Scientist: An arginine sits among phenylalanines on the strands of our target, a bacterial pyrimidine/purine nucleoside phosphorylase, and a nanobody is modelled against that surface.

The target sequence is: MSDKFDNVSVGKKANVFFDGKCVSHSVFFPDGSRKTVGVILPGSQLTFNVGAPELMEITSGTCDVKIAGEAAFKTYTAGTSFKVAENGSFDIHAKDEVNYVCSFG

The starting nanobody, numbered sequentially rather than by an antibody scheme, is: QVQLQESGGGLVQAGGSLRLSCAASGSIDNVLLEGWYRQAPGKEREFVAGITEFDRLTYADSVKGRFTISRDNAKNTVYLQMNSLKPEDTAVYYCAVKGYRVDTKTNTMGSEYYYWGQGTQVTVSS

Co-folded model of the target and the binder:
């Protein structure tokens, strides 16, 4: 998998969550889709709300994730991913610096 | 608030042409795609054609080569030129704008929204 996106526009204003514990930028593709690329700081324990359905792909680091409605946390590392349904939520506990790509829809 | 108004629908013989227009009014922020969808009776609404902010044109396979989407930014209007129409193109055609929103105050990573026109009927007779 490539570590770069080609032929995209990048939103200049960062999306800043939880007072800076998670920061991302929107990336816009020619086909009209949007992804975000972001980082979650080490030791963060965050709960995100989900609007559109999401695919969260972990690109570096290690985190534990519990999706609302599931019984337990599961560990994710680079090259792994999880999906969250429309209007869902998830808890994410970053053990170290976690980088991700989030896709919507 | 965005208001979308379609025009140009009607009855046409197979092989004929129609041109649909979609005039947009109001404020449009965070646009991913502007375009057209259609819905035949008893079927789900399906994508027809769209324009992204990269001016990239996309078409459903079933209309490729027959339909052309274009935009007049001065008039805030999107057009769908439909040539070589077939009976299976019969549907209500909806103008659509796909947008997105990020809400960092509620820690919501993203939502996608569609704004829809009221639809215009296209009927293609054999």
């Amino acid at each position: 998998m490539s570590d770069k996106f080609d032929n995209v526009s990048v939103g200049k204003k960062a999306n800043v969550f939880f007072d800076g514990k998670c920061v991302s930028h929107s990336v816009f593709f020619p086909d009209g889709s949007r992804k975000t690329v972001g980082v979650i700081l080490p030791g963060s324990q965050l709960t995100f709300n989900v609007g559109a359905p999401e695919l969260m792909e972990i690109t570096s680091g290690t985190c534990d994730v519990k999706i609302a409605g599931e019984a337990a946390f599961k560990t994710y590392t680079a090259g792994t991913s999880f999906k969250v349904a429309e209007n869902g939520s998830f808890d994410i506990h970053a053990k170290d610096e976690v980088n991700y790509v989030c896709s919507f829809g | 608030q965005v208001q979308l108004q379609e025009s140009g629908g009607g009855l046409v013989q197979a092989g004929g042409s129609l041109r649909l227009s979609c005039a947009a009014s109001g404020s449009i922020d965070n646009v991913l795609l502007e375009g057209w969808y259609r819905q035949a009776p008893g079927k789900e609404r399906e994508f027809v054609a769209g324009i992204t902010e990269f001016d990239r044109l996309t078409y459903a396979d079933s209309v490729k080569g027959r339909f052309t989407i274009s935009r007049d930014n001065a008039k805030n209007t999107v057009y769908l030129q439909m040539n070589s129409l077939k009976p299976e193109d019969t549907a209500v055609y909806y103008c659509a704008v796909k947008g997105y929103r990020v809400d960092t105050k509620t820690n919501t990573m993203g939502s996608e929204y569609y704004y829809w026109g009221q639809g215009t009927q296209v009927t293609v007779s054999s």

Colleague: Every structure and binding effect here is a computed prediction, not a measurement. That arginine is target R34, and the binder's L32 and Y100 lie against it. Both chains have a Y100, so I specify which is meant.

Scientist: What does T52I do in the binder's CDR2?

Colleague: This mutant is expected to be a weaker binder than the start. Threonine hydrogen-bonds to the backbone of target P30 and rests against P30, D31 and G32. Isoleucine has no hydroxyl and touches only G32, which suggests that this loop prefers a polar partner.

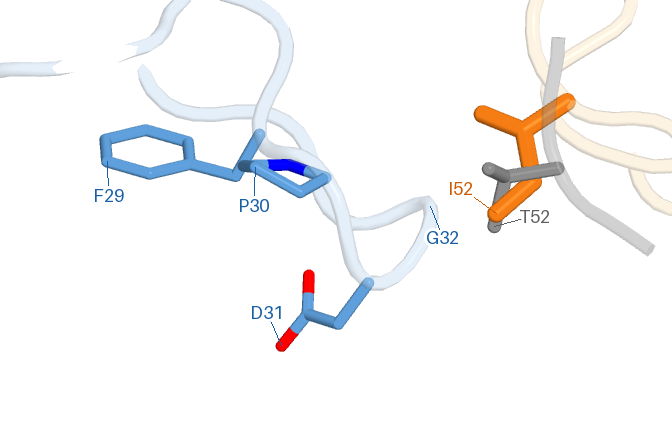
T52I is shown with the old side chain gray, the new one orange, and target F29, P30, D31 and G32 blue. The close-ups each come from a single predicted structure, whose polar contacts are dashed; the text goes by what most predictions agree on, which may be fewer bonds.

Scientist: What about L32R+Y100E?

Colleague: That is expected to be a much weaker binder. Both original residues lie against target F28 and R34, and neither replacement can be placed reliably. Charges may suit this patch poorly despite its arginine, though the two effects cannot be separated.

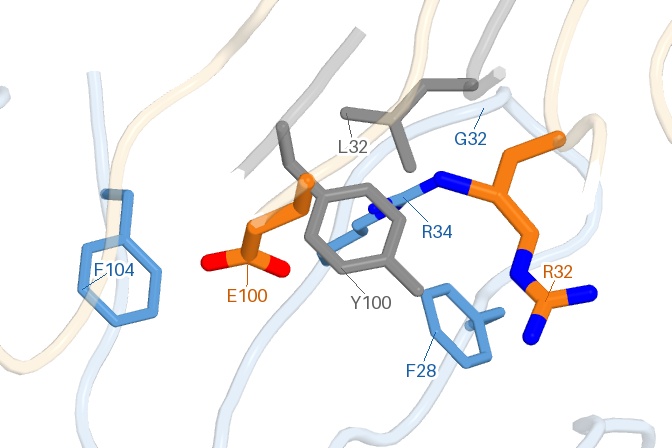
L32R+Y100E is shown beside target F28, G32, R34 and F104.

Scientist: And T52N?

Colleague: It is expected to be a stronger binder and becomes the incumbent, the design that later mutants build on. Asparagine hydrogen-bonds to the backbone of target F29 instead of P30. Binder L32 and L33 now reach target G32, and binder T58 reaches D31, although binder F54 loses some packing. The amide may seat the loops better.

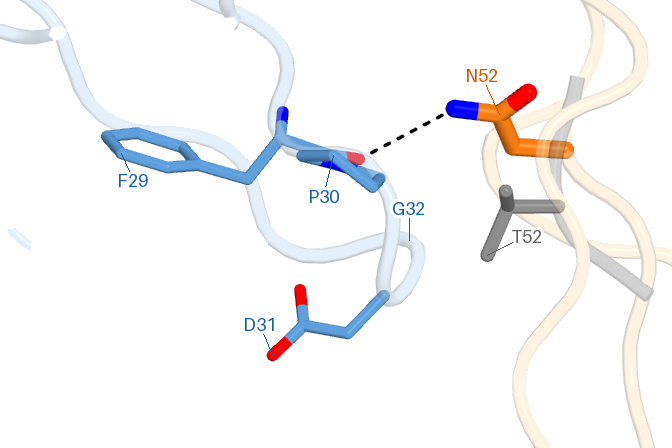
T52N is shown with target F29 through G32.

Scientist: How does T58V+V102I compare?

Colleague: A much weaker binder is expected. Binder T58 hydrogen-bonds to the backbone of target P30, which valine merely grazes. At 102, isoleucine keeps target N15 but trades F17 for R34. The missing hydroxyl or the added bulk could be responsible.

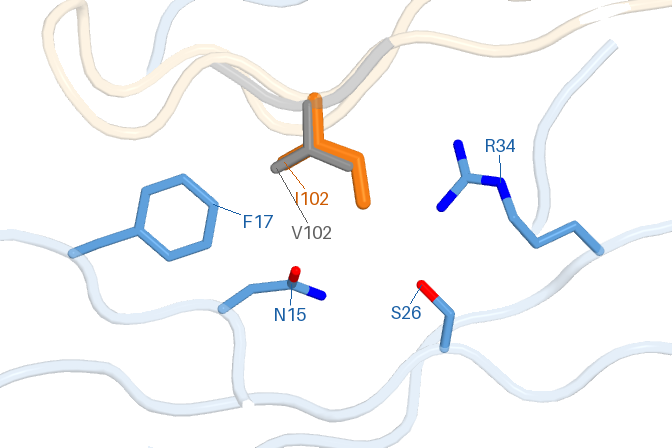
V102I is shown near target N15, F17 and R34.

Scientist: What happens with N107M in CDR3?

Colleague: It is expected to be a weaker binder. Methionine keeps asparagine's contacts with target F17 and F18 and its backbone bond to N49. Binder V102 loses target F17, but otherwise the contacts explain little.

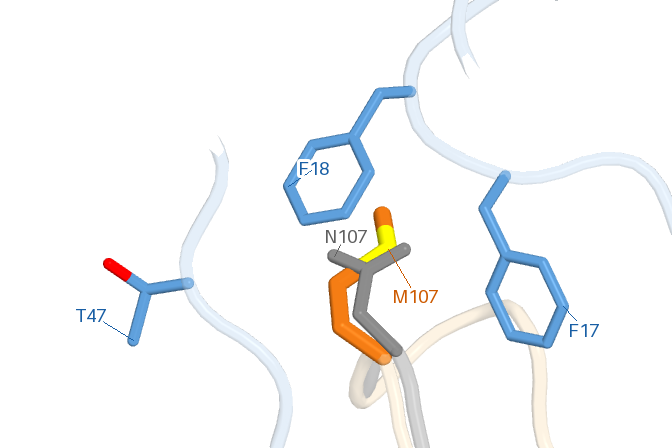
N107M is shown alongside target F17, F18 and T47.

Scientist: And the binder's Y100M?

Colleague: That mutation alone is expected to make a much weaker binder. Tyrosine lies against target F28 and R34, whereas methionine has no dependable placement. A flat ring can pack against both phenyl and guanidinium groups, so flexible hydrophobic bulk is probably insufficient.

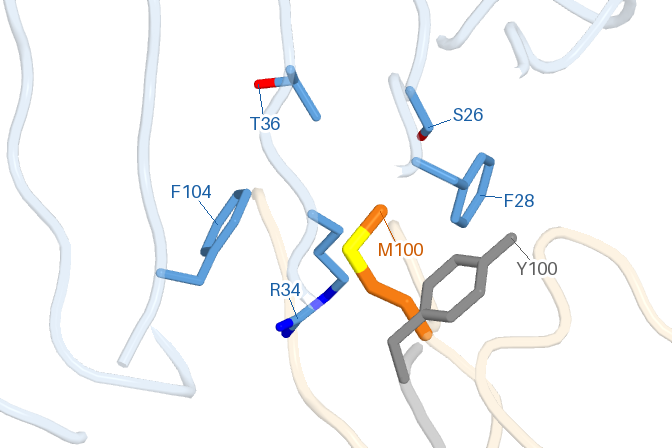
Binder Y100M is shown with target F28, R34 and F104.

Scientist: What comes of R56E+N107G+M109E?

Colleague: This mutant is expected to be a stronger binder, and all three mutations carry forward. Binder M109 lies among target F48, E54, M56, F90, Y100 and F104. Glutamate shifts toward F17 and hydrogen-bonds to target S24, T36 and Y100, whose hydroxyls suit a carboxylate, while its backbone bonds to R34 instead of N49. Binder G107 gives up target F17 and F18 but keeps its backbone bond, and binder E56 still touches P30. The new polar network is a plausible cause, but no mutant isolates it.

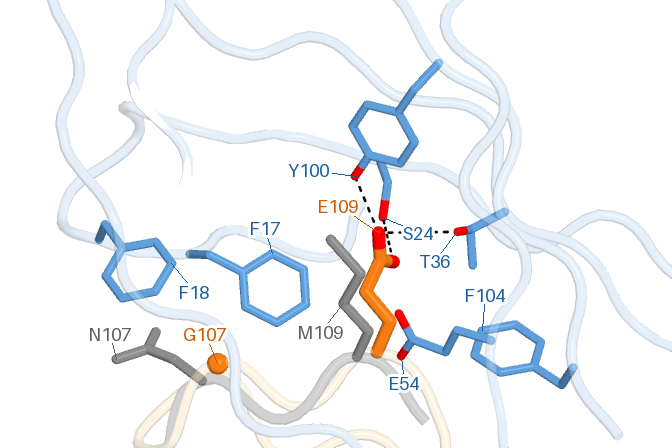
N107G+M109E is shown among target F17, F18, S24, T36 and Y100.

Scientist: How about L33F in CDR1?

Colleague: Expect a much weaker binder. Leucine rests on target G32, while phenylalanine finds no lasting contact. Binder N52 and T58 also lose their bonds to the target backbone, suggesting that the ring displaces CDR2.

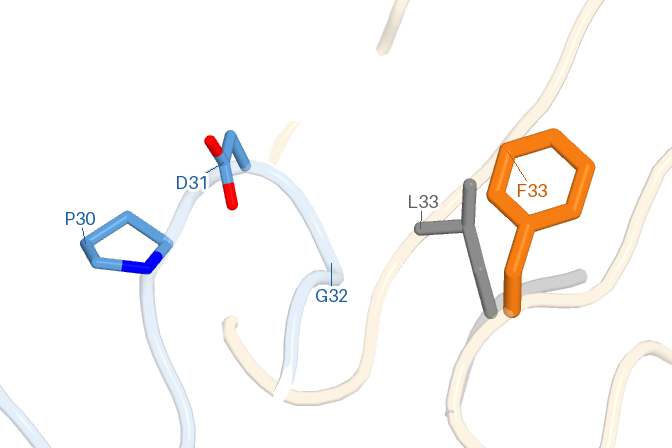
L33F is shown by target P30, D31 and G32.

Scientist: And L32I+Y100F?

Colleague: This too is expected to be a much weaker binder. Isoleucine keeps target R34 but trades F28 for G32, while phenylalanine retains tyrosine's partners. Binder N52 and G107 lose their bonds to target F29 and N49, respectively. Either the altered branching or the absent hydroxyl may matter.

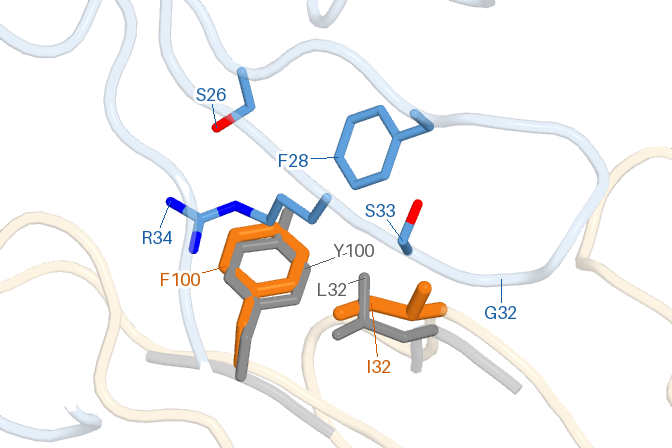
L32I+Y100F is shown against target F28, G32 and R34.

Scientist: What does E112I do?

Colleague: It is expected to be a comparable binder, so the incumbent stays. Isoleucine keeps glutamate's contact with target A52 and adds F104, while binder N52 and T58 lose their bonds to the target backbone. The gains and losses may cancel.

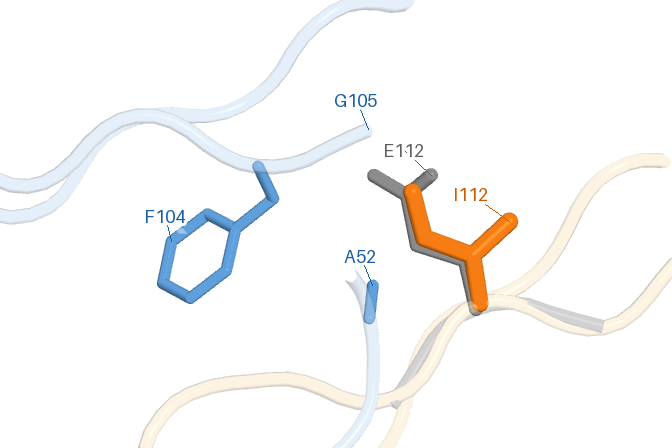
E112I is shown next to target A52, F104 and G105.

Scientist: And V102L+E109Y+E112L?

Colleague: The expectation is a much weaker binder. In the incumbent, these positions meet target N15 and F17, the hydroxyl cluster, and A52, respectively. None of the replacements is placed with confidence. Tyrosine might crowd the space glutamate occupies, but that is conjecture.

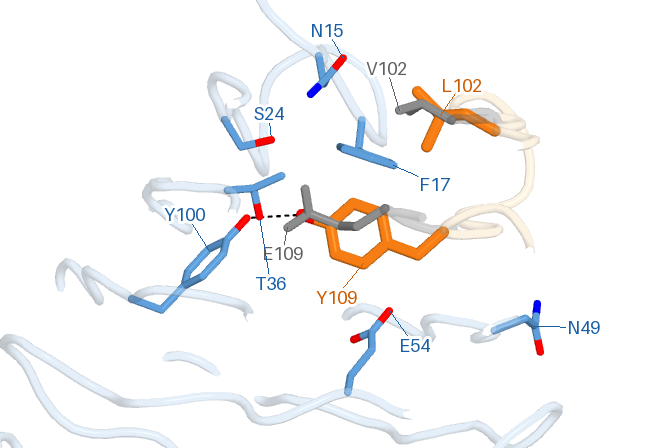
V102L+E109Y is shown with target N15, F17, S24, T36 and Y100.

Scientist: What about L32F on its own?

Colleague: It is expected to be a much weaker binder. The ring keeps leucine's contacts with target F28 and R34 and adds G32, yet binder N52 and T58 lose their hold on the F29 to D31 stretch. As with L33F, bulk seems to shift CDR2. The broken hydrogen bonds cannot be the whole explanation, since E112I loses them without a net penalty.

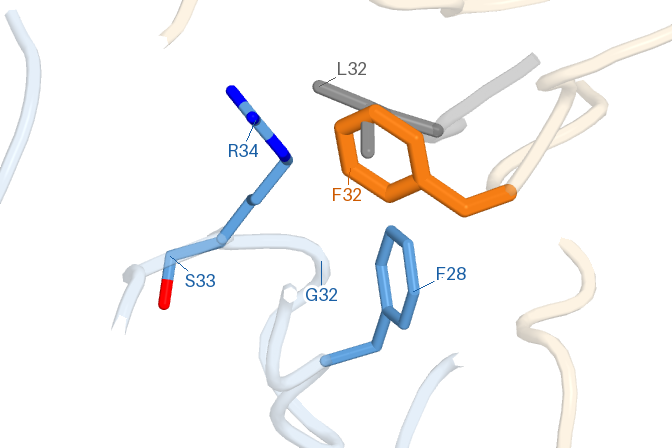
L32F is shown beside target F28, G32, S33 and R34.

Scientist: How does E53Q+T106R fare?

Colleague: A stronger binder is expected, and it becomes the incumbent. Binder T106 already has a backbone hydrogen bond with target N49. Arginine keeps it, adds main-chain pairing and lies against N49, while binder T108 gives up its packing there. Binder Q53 just brushes target F28, where glutamate has no stable contact. A closer fit along N49 may explain the gain, though either mutation could contribute.

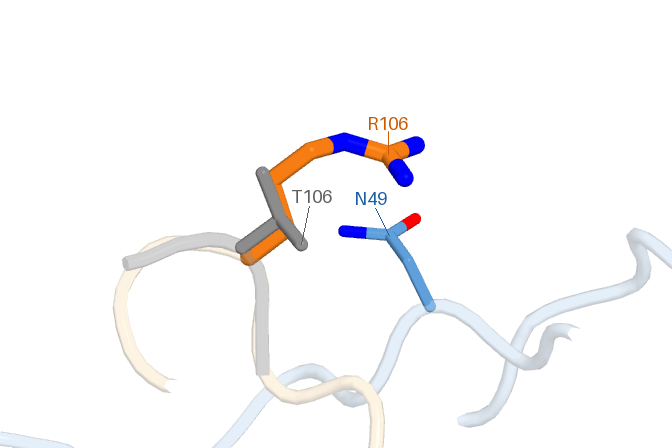
T106R is shown with target N49.

Scientist: What of G107V+E109T?

Colleague: That is expected to be a much weaker binder. Valine adds packing against target F18 and F48. Threonine bonds to target E54 and the N49 backbone, but abandons S24, T36 and Y100, perhaps because it is too short. Binder R106 also loses part of its grip on N49.

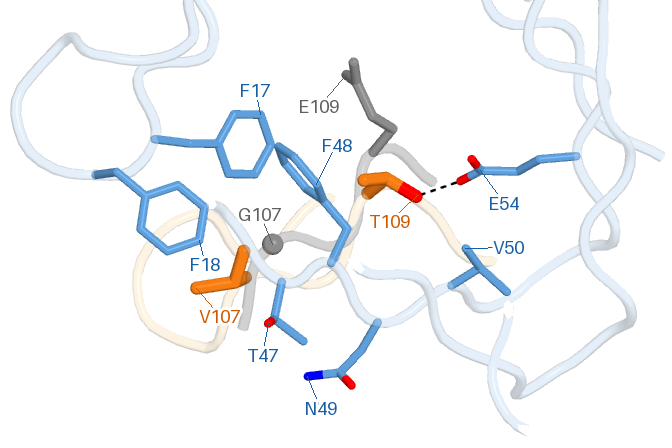
G107V+E109T is shown near target F18, F48, N49 and E54.

Scientist: And R106P+G110L?

Colleague: Again, a much weaker binder is expected. Proline loses arginine's bonds to target N49 and only skims F18. Leucine keeps glycine's backbone bond to target A52 and adds G51 and F104, but binder T108 and E109 lose their bonds to N49 and S24, respectively. Proline's rigid backbone, which lacks an NH, could disrupt the pairing, as could leucine's bulk.

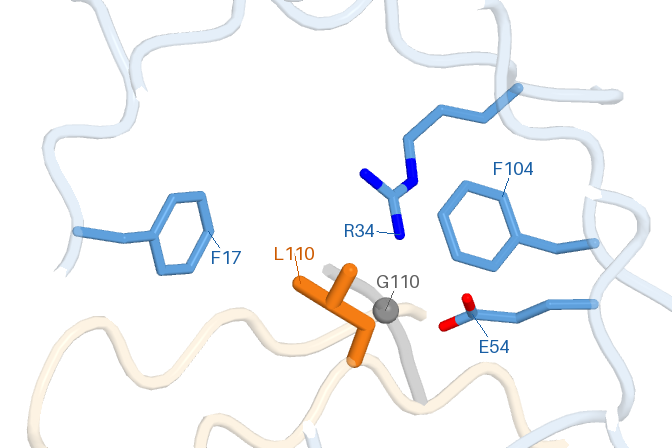
G110L is shown among target F17, R34, E54 and F104.

Scientist: What happens with E34M+G107N+E109R?

Colleague: It is expected to be a weaker binder. Binder position 34 has no persistent target contact either way, and asparagine adds target F18. Arginine forms a salt bridge with target E54 and reaches F48, M56 and F90, but forfeits the hydroxyl cluster, while binder R106 loosens from N49. The new contacts apparently do not repay those losses.

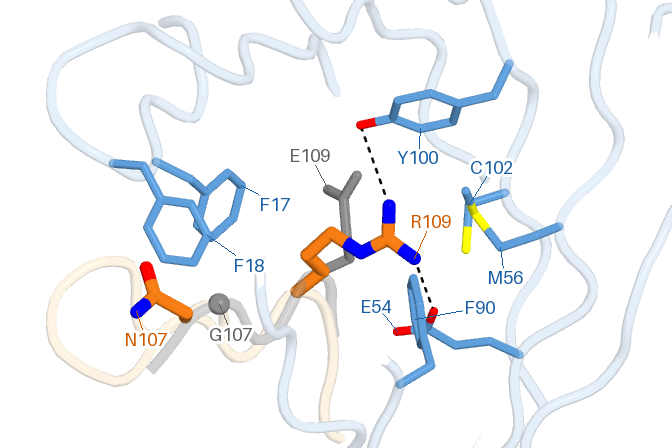
G107N+E109R is shown with target F17, F18, E54, M56 and F90.

Scientist: Which design comes out best overall?

Colleague: The incumbent, T52N+E53Q+R56E+T106R+N107G+M109E, is expected to be a much stronger binder than the start, and its interface is modelled with confidence.

Its sequence is: QVQLQESGGGLVQAGGSLRLSCAASGSIDNVLLEGWYRQAPGKEREFVAGINQFDELTYADSVKGRFTISRDNAKNTVYLQMNSLKPEDTAVYYCAVKGYRVDTKRGTEGSEYYYWGQGTQVTVSS

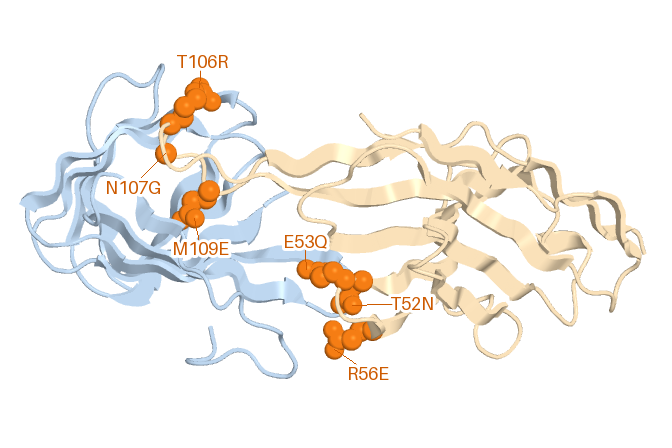
The whole final complex is shown with the target pale blue, the binder pale orange, and side chains that differ from the start as orange spheres.

Scientist: So what does this target want from a binder?

Colleague: At target F28 and R34, the predictions favor the binder's leucine at 32 and tyrosine at 100. Along target F29 to G32, they favor leucine at binder 33 and small polar side chains that bond to the backbone, namely N52 and T58.

In CDR3, they favor main-chain pairing with target N49 and A52, supplied by binder R106, G107 and G110, with V102 resting against target N15 and F17. Glutamate at 109 suits the hydroxyls of target S24, T36 and Y100, although the evidence for it, R106 and G107 comes from combined mutations. Binder position 112 accepts glutamate or isoleucine.

The predictions argue against phenylalanine at binder 32 or 33, isoleucine at 52, methionine at 107 and losing the ring at 100. Less certainly, they disfavor proline at 106 and replacing E109. Extra packing at one position is no guarantee of a gain when neighboring contacts suffer.